# Substitutions in a minibinder against an N-acetyltransferase domain-containing protein

The starting design was a helical minibinder of 67 residues, set against an N-acetyltransferase domain-containing protein. All structures and outcomes described here were computed, and none was measured experimentally.

Target sequence: MAAEIINVSTEEQLQQALDIRKDVFVLEQKVPIDLEIDDYDRLESDAHHILIKSEGQYAATGRITYYNKDSAKMQRIAVRKPFRSKGIGRVLMMALEAQARELKLQYSVLDAQVQAEAFYRKLGYETISDEPFDDAGIPHVRMKKEL

Starting binder sequence: DLIARIRALAPGLDPEDQREFLRLMDEIFREREEAVRDGADPDDAFFEFMQSYEGIMRAFRERLRRQ

Modelled complex:
Amino acid sequence: MAAEIINVSTEEQLQQALDIRKDVFVLEQKVPIDLEIDDYDRLESDAHHILIKSEGQYAATGRITYYNKDSAKMQRIAVRKPFRSKGIGRVLMMALEAQARELKLQYSVLDAQVQAEAFYRKLGYETISDEPFDDAGIPHVRMKKEL
Amino acid sequence: DLIARIRALAPGLDPEDQREFLRLMDEIFREREEAVRDGADPDDAFFEFMQSYEGIMRAFRERLRRQ
Repeated sequence: MAAEIINVSTEEQLQQALDIRKDVFVLEQKVPIDLEIDDYDRLESDAHHILIKSEGQYAATGRITYYNKDSAKMQRIAVRKPFRSKGIGRVLMMALEAQARELKLQYSVLDAQVQAEAFYRKLGYETISDEPFDDAGIPHVRMKKEL
Repeated sequence: DLIARIRALAPGLDPEDQREFLRLMDEIFREREEAVRDGADPDDAFFEFMQSYEGIMRAFRERLRRQ
């Protein structure tokens, strides 16, 4: 159950994070590759990437971008299939929130499907959008948590 | 509900994309059920299910837009 939390700081570590995302988003979920990789996927960017290593393997990744000067936006949350439902997703979210606090950010922002709103409320998020907005026919709300 | 949203998106997709979309959705619903049945924490299973659901919806919304 030991999980190692890695703040990505080398090109090799970044490539490991991108490999997880390609495995999960491109190969499994069929996201077009040209939409998965963007300018935040460079060490020089404003994004901060987290890797989770478990049982000697790179198991999960996520990244923080700036929603604004006070708020992180959590993005690209991916857990490799063999590591799912073992609490690694929760460890990753906690690590991303901890990194956002290290950066002196006051809030975490995410866009949640309305069906998941209650789940995120249990994690400390509250709705800040005035009305739902559509994403592929699914209404979403924007939610924020004080860090 | 989640199934209603799947049914709303699927008809707009080209037939090959529609089949793949429905297959992927069936897979994540089954994975969640199996994880809980095998003793996983239901909140962890639901969180990961929702991440996968959102990813698949995002991917196939983009495919629809590109048609």

The binder's third helix supplied most of the interface. Its F46, F47 and M50 lay against a largely hydrophobic patch formed by target M93, A116 and F119, while its far end reached target K30, P32 and D34. The second helix offered acidic side chains to target K30, K81 and R84, and the first touched target Q115 and P139. Every substitution below was made in the binder.

## Design 1

A35->I, Q51->A and E62->L were introduced together. A35 had grazed target S85, Q51 had hydrogen-bonded to target Y120, and E62 had rested on target L35. According to the model, the combination likely diminished binding. I35 packed against target S85, but L62 scarcely reached target L35, and A51, though still touching target I77, lost the hydrogen bond. Two salt bridges from the second helix also disappeared, so lost polar contacts may have outweighed the added packing.

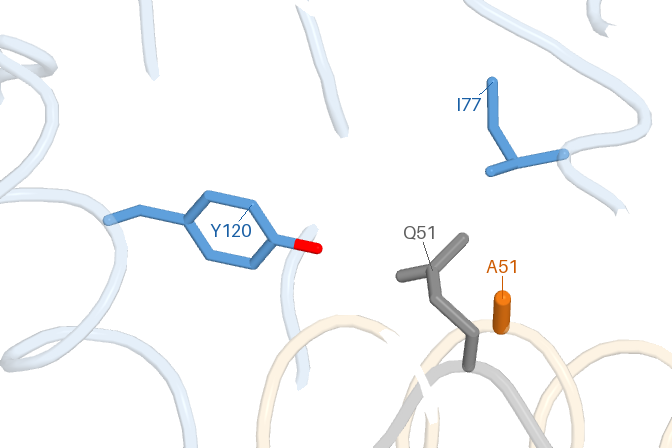
Q51->A near target I77 and Y120, with the old side chain gray, the new one orange and target residues blue. These views use one predicted model apiece and draw its polar contacts as dashes; the text counts only contacts that most of the models share.

## Design 2

A45->M, E62->H and R63->T altered the third helix. A45 had brushed target S85, E62 had touched target L35, and R63 had hydrogen-bonded to the backbone of target K30. With these substitutions, the predicted interaction weakened greatly. No reliable pose emerged, although threonine was plausibly too short to replace arginine's hydrogen bond.

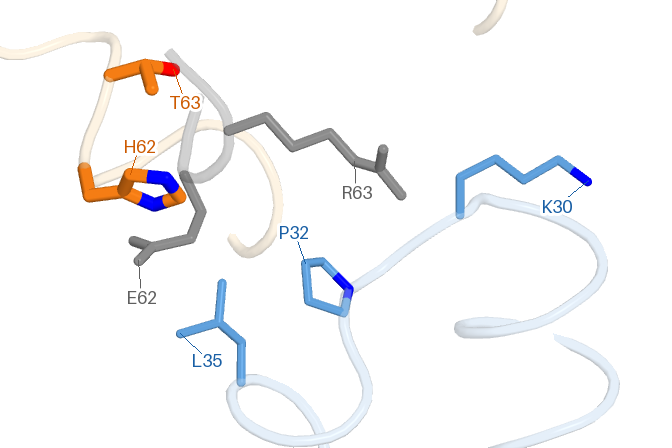
E62->H and R63->T near target K30, P32 and L35.

## Design 3

D17->N changed a residue without stable target contacts, and M50->L one that lay against target A116. The pair greatly improved predicted binding and became the running best. N17 remained uninvolved, whereas L50 reached target F119 and Y120 as well as A116. Branched leucine probably fitted this aromatic patch better, though its effect was not isolated.

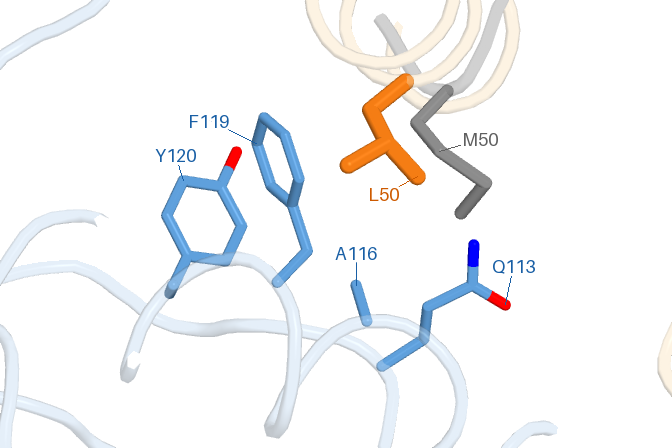
M50->L among target Q113, A116, F119 and Y120.

## Design 4

I6->Y was paired with E31->V. I6 had lightly touched target I138, and E31 had formed a salt bridge with target R84 while lying near the like-charged target E28. Predicted affinity trailed that of the running best by a wide margin. The model could not place the binder confidently. Valine could not keep the salt bridge, and tyrosine may have crowded the first helix.

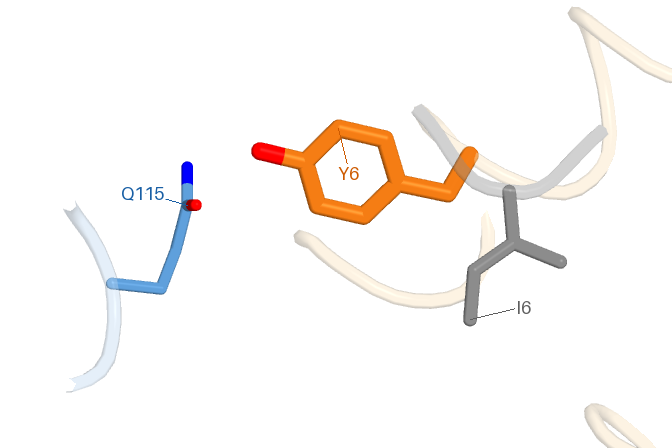
I6->Y near target Q115, overlaid on the earlier design's pose.

## Design 5

D44->L replaced a salt-bridge partner of target R90, and F46->L a ring resting on target F119. Together they lowered predicted affinity. L44 touched target S85 instead, and L46 only grazed target Q115. Leucine apparently made up for neither the charge pair nor the aromatic contact.

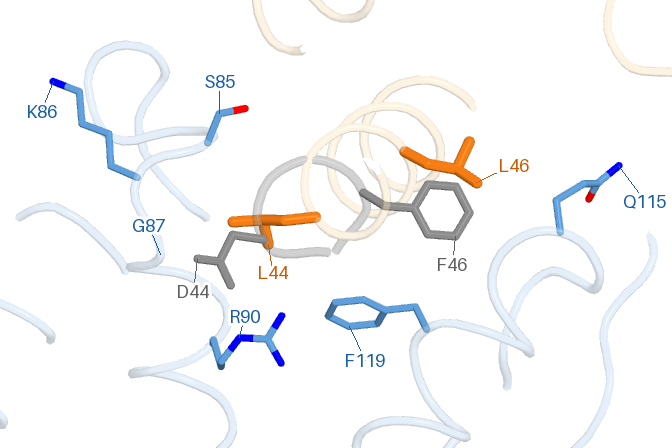
D44->L and F46->L near target S85, R90, Q115 and F119.

## Design 6

R58->H and R61->L replaced arginines that had formed salt bridges with target E36 and D135, respectively. Incorporating them was predicted to reduce affinity sharply. The pose became uncertain, perhaps because two positive charges facing acidic target residues were removed at once.

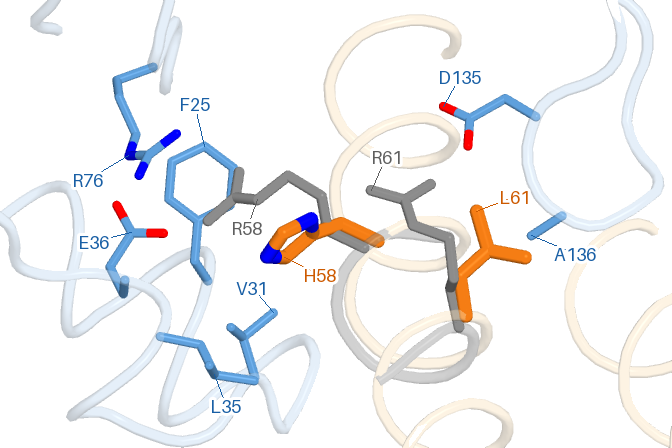
R58->H and R61->L near target E36, R76, D135 and A136.

## Design 7

E27->L came with L50->K. E27 had paired with target K81, and L50 had nestled against target A116, F119 and Y120. The model indicated that binding was likely much diminished, and it gave no dependable pose. Burying lysine's charge in a hydrophobic patch would be costly, and the lost salt bridge may have added to the penalty.

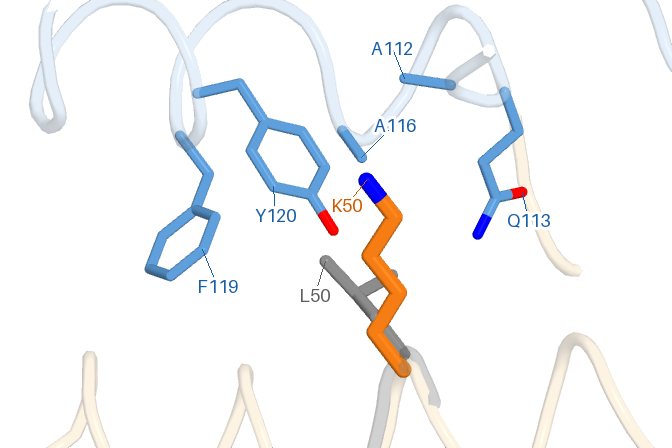
L50->K among target A116, F119 and Y120, overlaid on the earlier design's pose.

## Design 8

L2->T and F46->W changed residues that had touched target Q113 and Q115, and target F119, respectively. Once they were introduced, the modelled interaction weakened markedly. W46 still met target F119, but T2 held no lasting contact and binder R5 left target P139. A loosened first helix offered one explanation, and tryptophan's bulk another.

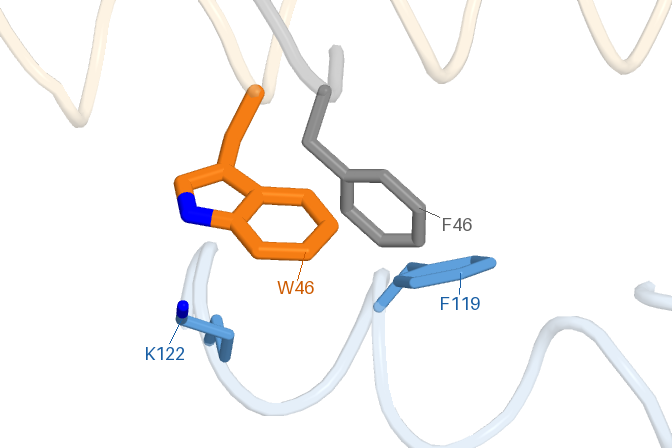
F46->W beside target F119 and K122.

## Design 9

R5->L was combined with E48->D. R5 had lain on target I138 and P139, while E48 had touched target V79 and R84 and hydrogen-bonded to the backbone of target S85 and G89. This variant improved predicted binding and became the running best. L5 only brushed target Q115, and D48 retained just the contacts with target R84 and S85. Binder M57 and F60 gained packing, but the contacts did not clearly explain the improvement.

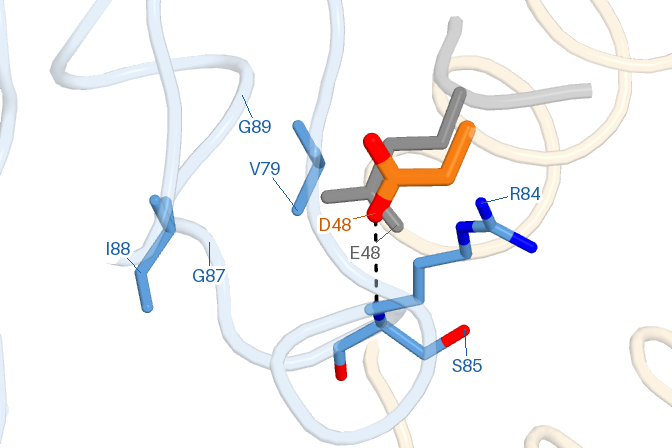
E48->D near target V79, R84, S85 and G89.

## Design 10

E31->T altered the salt-bridge partner of target R84, and A45->P a residue at the fringe of target S85. Predicted affinity fell far short of the running best's, with no convincing pose. Threonine removed the charge, and proline, which lacks a backbone amide hydrogen, probably disturbed the third helix.

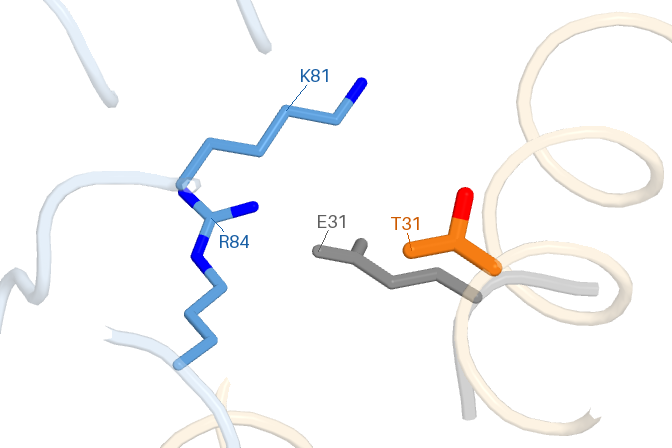
E31->T near target K81 and R84, overlaid on the earlier design's pose.

## Design 11

F47->K and R58->L were made together. F47 had sat among target I77, G89, M93 and F119, whereas R58 now only skimmed target F25, V31 and E36. The substitutions lowered predicted affinity severely and left the pose unresolved. A charge in the hydrophobic pocket around position 47 seemed the likelier cause.

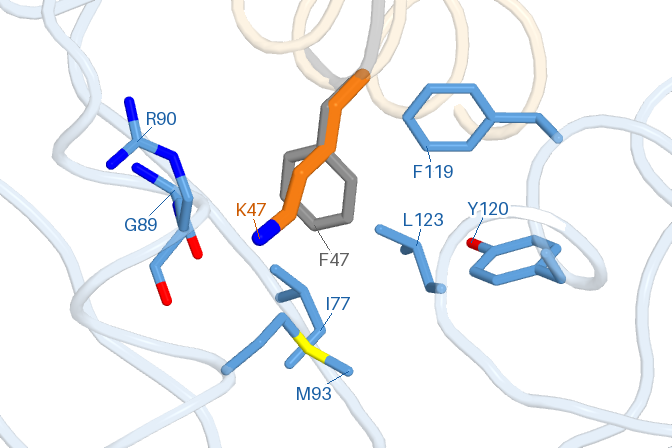
F47->K among target I77, G89, M93 and F119, overlaid on the earlier design's pose.

## Design 12

F46->Y, E54->K and R61->S replaced residues resting on target F119, Q113 and I138, respectively. Incorporating them boosted predicted affinity, and the design became the running best. Y46 kept its aromatic contact and added a hydrogen bond to the backbone of target Q115. K54 formed a salt bridge with target D135, hydrogen-bonded to target H140 and packed against target I138. S61 bonded to the backbone of target A136. Reversing the charge at position 54 plausibly suited this acidic neighborhood, but any of the three could have contributed.

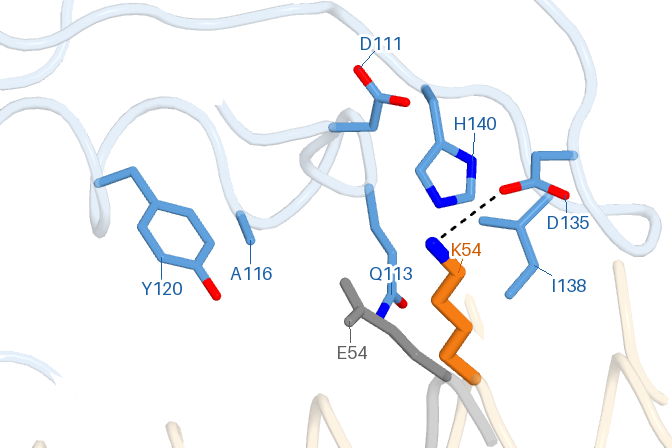
E54->K near target Q113, D135, I138 and H140.

## Design 13

L5->F and A59->Y enlarged residues that had touched target I138 and P139, and target K30 and V31, respectively. By the model's estimate, they likely diminished binding considerably. Both kept their partners, with F5 adding target Q115 and Y59 adding target P32. However, target K30 lost its salt bridge with binder E20 and its contact with binder F60, suggesting that the added bulk displaced useful interactions.

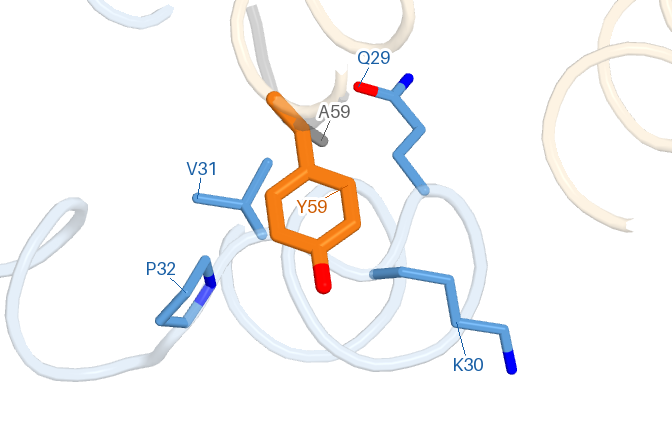
A59->Y near target K30, V31 and P32.

## Design 14

A45->H changed a residue that had barely reached target S85, and K54->Y one that had engaged target D135, I138 and H140. The computed interaction weakened substantially. H45 stayed peripheral, while Y54 packed more widely and hydrogen-bonded to target D135. Broader packing perhaps could not replace the salt bridge, and binder Y46 also lost contact with target F119.

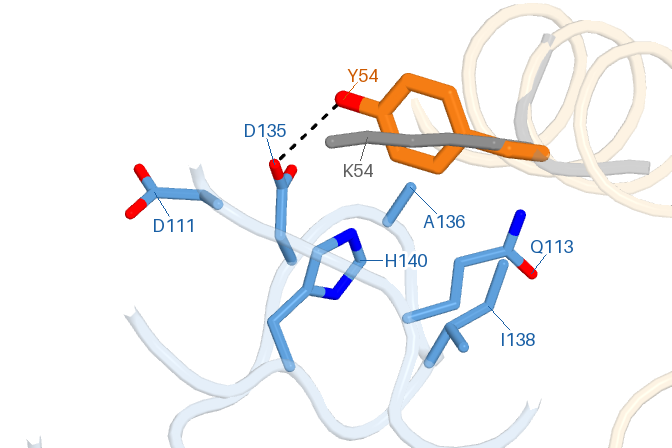
K54->Y near target Q113, D135, I138 and H140.

## Design 15

E31->D, D43->S and Y53->T shortened or trimmed three side chains. E31 had paired with target R84, D43 had paired with target K122 and touched target F119, and Y53 had rested on target I138. Relative to the running best, predicted binding was greatly reduced. D31 switched to target K81, S43 and T53 made only glancing contacts, and binder K54 lost its salt bridge. The smaller residues probably lacked the reach to maintain this network.

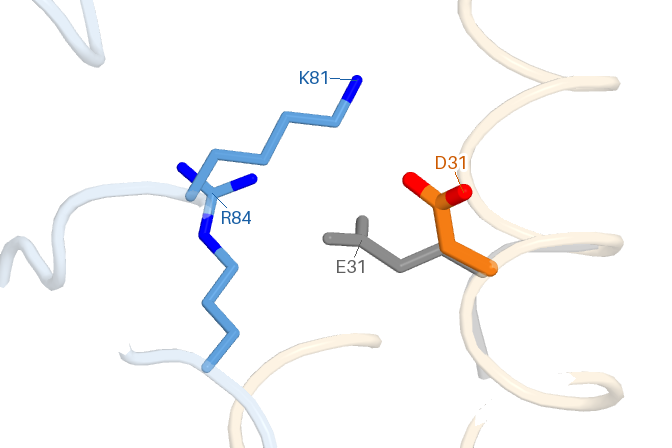
E31->D near target K81 and R84.

## Design 16

F47->Y accompanied D48->E. F47 had occupied the pocket of target I77, G89, M93 and F119, and D48 had contacted target R84 and S85. Predicted affinity lagged far behind that of the running best, and no trustworthy pose was found. Because earlier designs had docked with E48, a buried tyrosine hydroxyl was the more plausible cause.

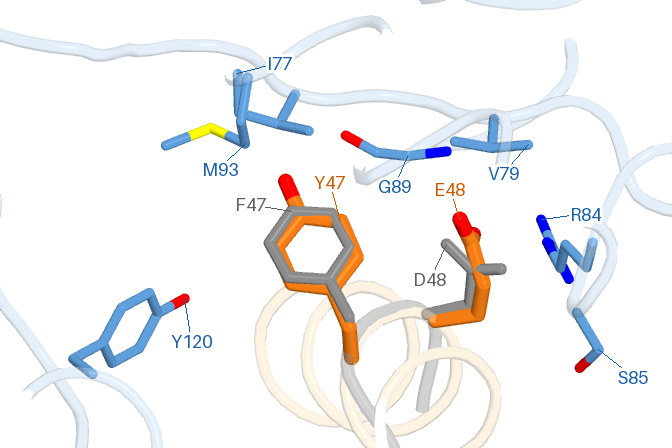
F47->Y and D48->E near target I77, R84, S85 and M93, overlaid on the earlier design's pose.

## What the predictions favored

Design 12 was the best overall, with a confidently modelled interface and far better predicted binding than the start. It carried R5->L, D17->N, F46->Y, E48->D, M50->L, E54->K and R61->S.

Final binder sequence: DLIALIRALAPGLDPENQREFLRLMDEIFREREEAVRDGADPDDAYFDFLQSYKGIMRAFSERLRRQ

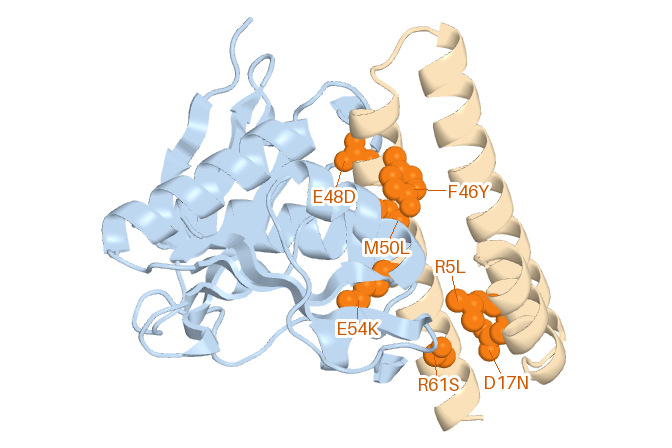
The final complex, with the target pale blue, the binder pale orange and side chains that differ from the start as orange spheres.

Because substitutions were always combined, preferences at single positions remained inferences. The predictions favored a hydrophobic center on the binder's third helix, with F47 against target I77, M93 and F119, and L50 against target A116. Beside it, Y46 supplied both a ring and a hydroxyl, and Q51 a hydrogen bond to target Y120.

Around that center, they favored complementary charges: binder E27, E31, D43 and D44 facing target K81, R84, K122 and R90, and binder K54 and R58 facing target D135 and E36. The short polar side chains of binder D48 and S61 suited the target's loop backbone.

The predictions disfavored designs that placed charge at binder positions 47 or 50, a hydroxyl at 47 or proline in the third helix, as well as those that replaced E31 or added bulk at 5 and 59. Extra packing did not appear to compensate for lost salt bridges and hydrogen bonds.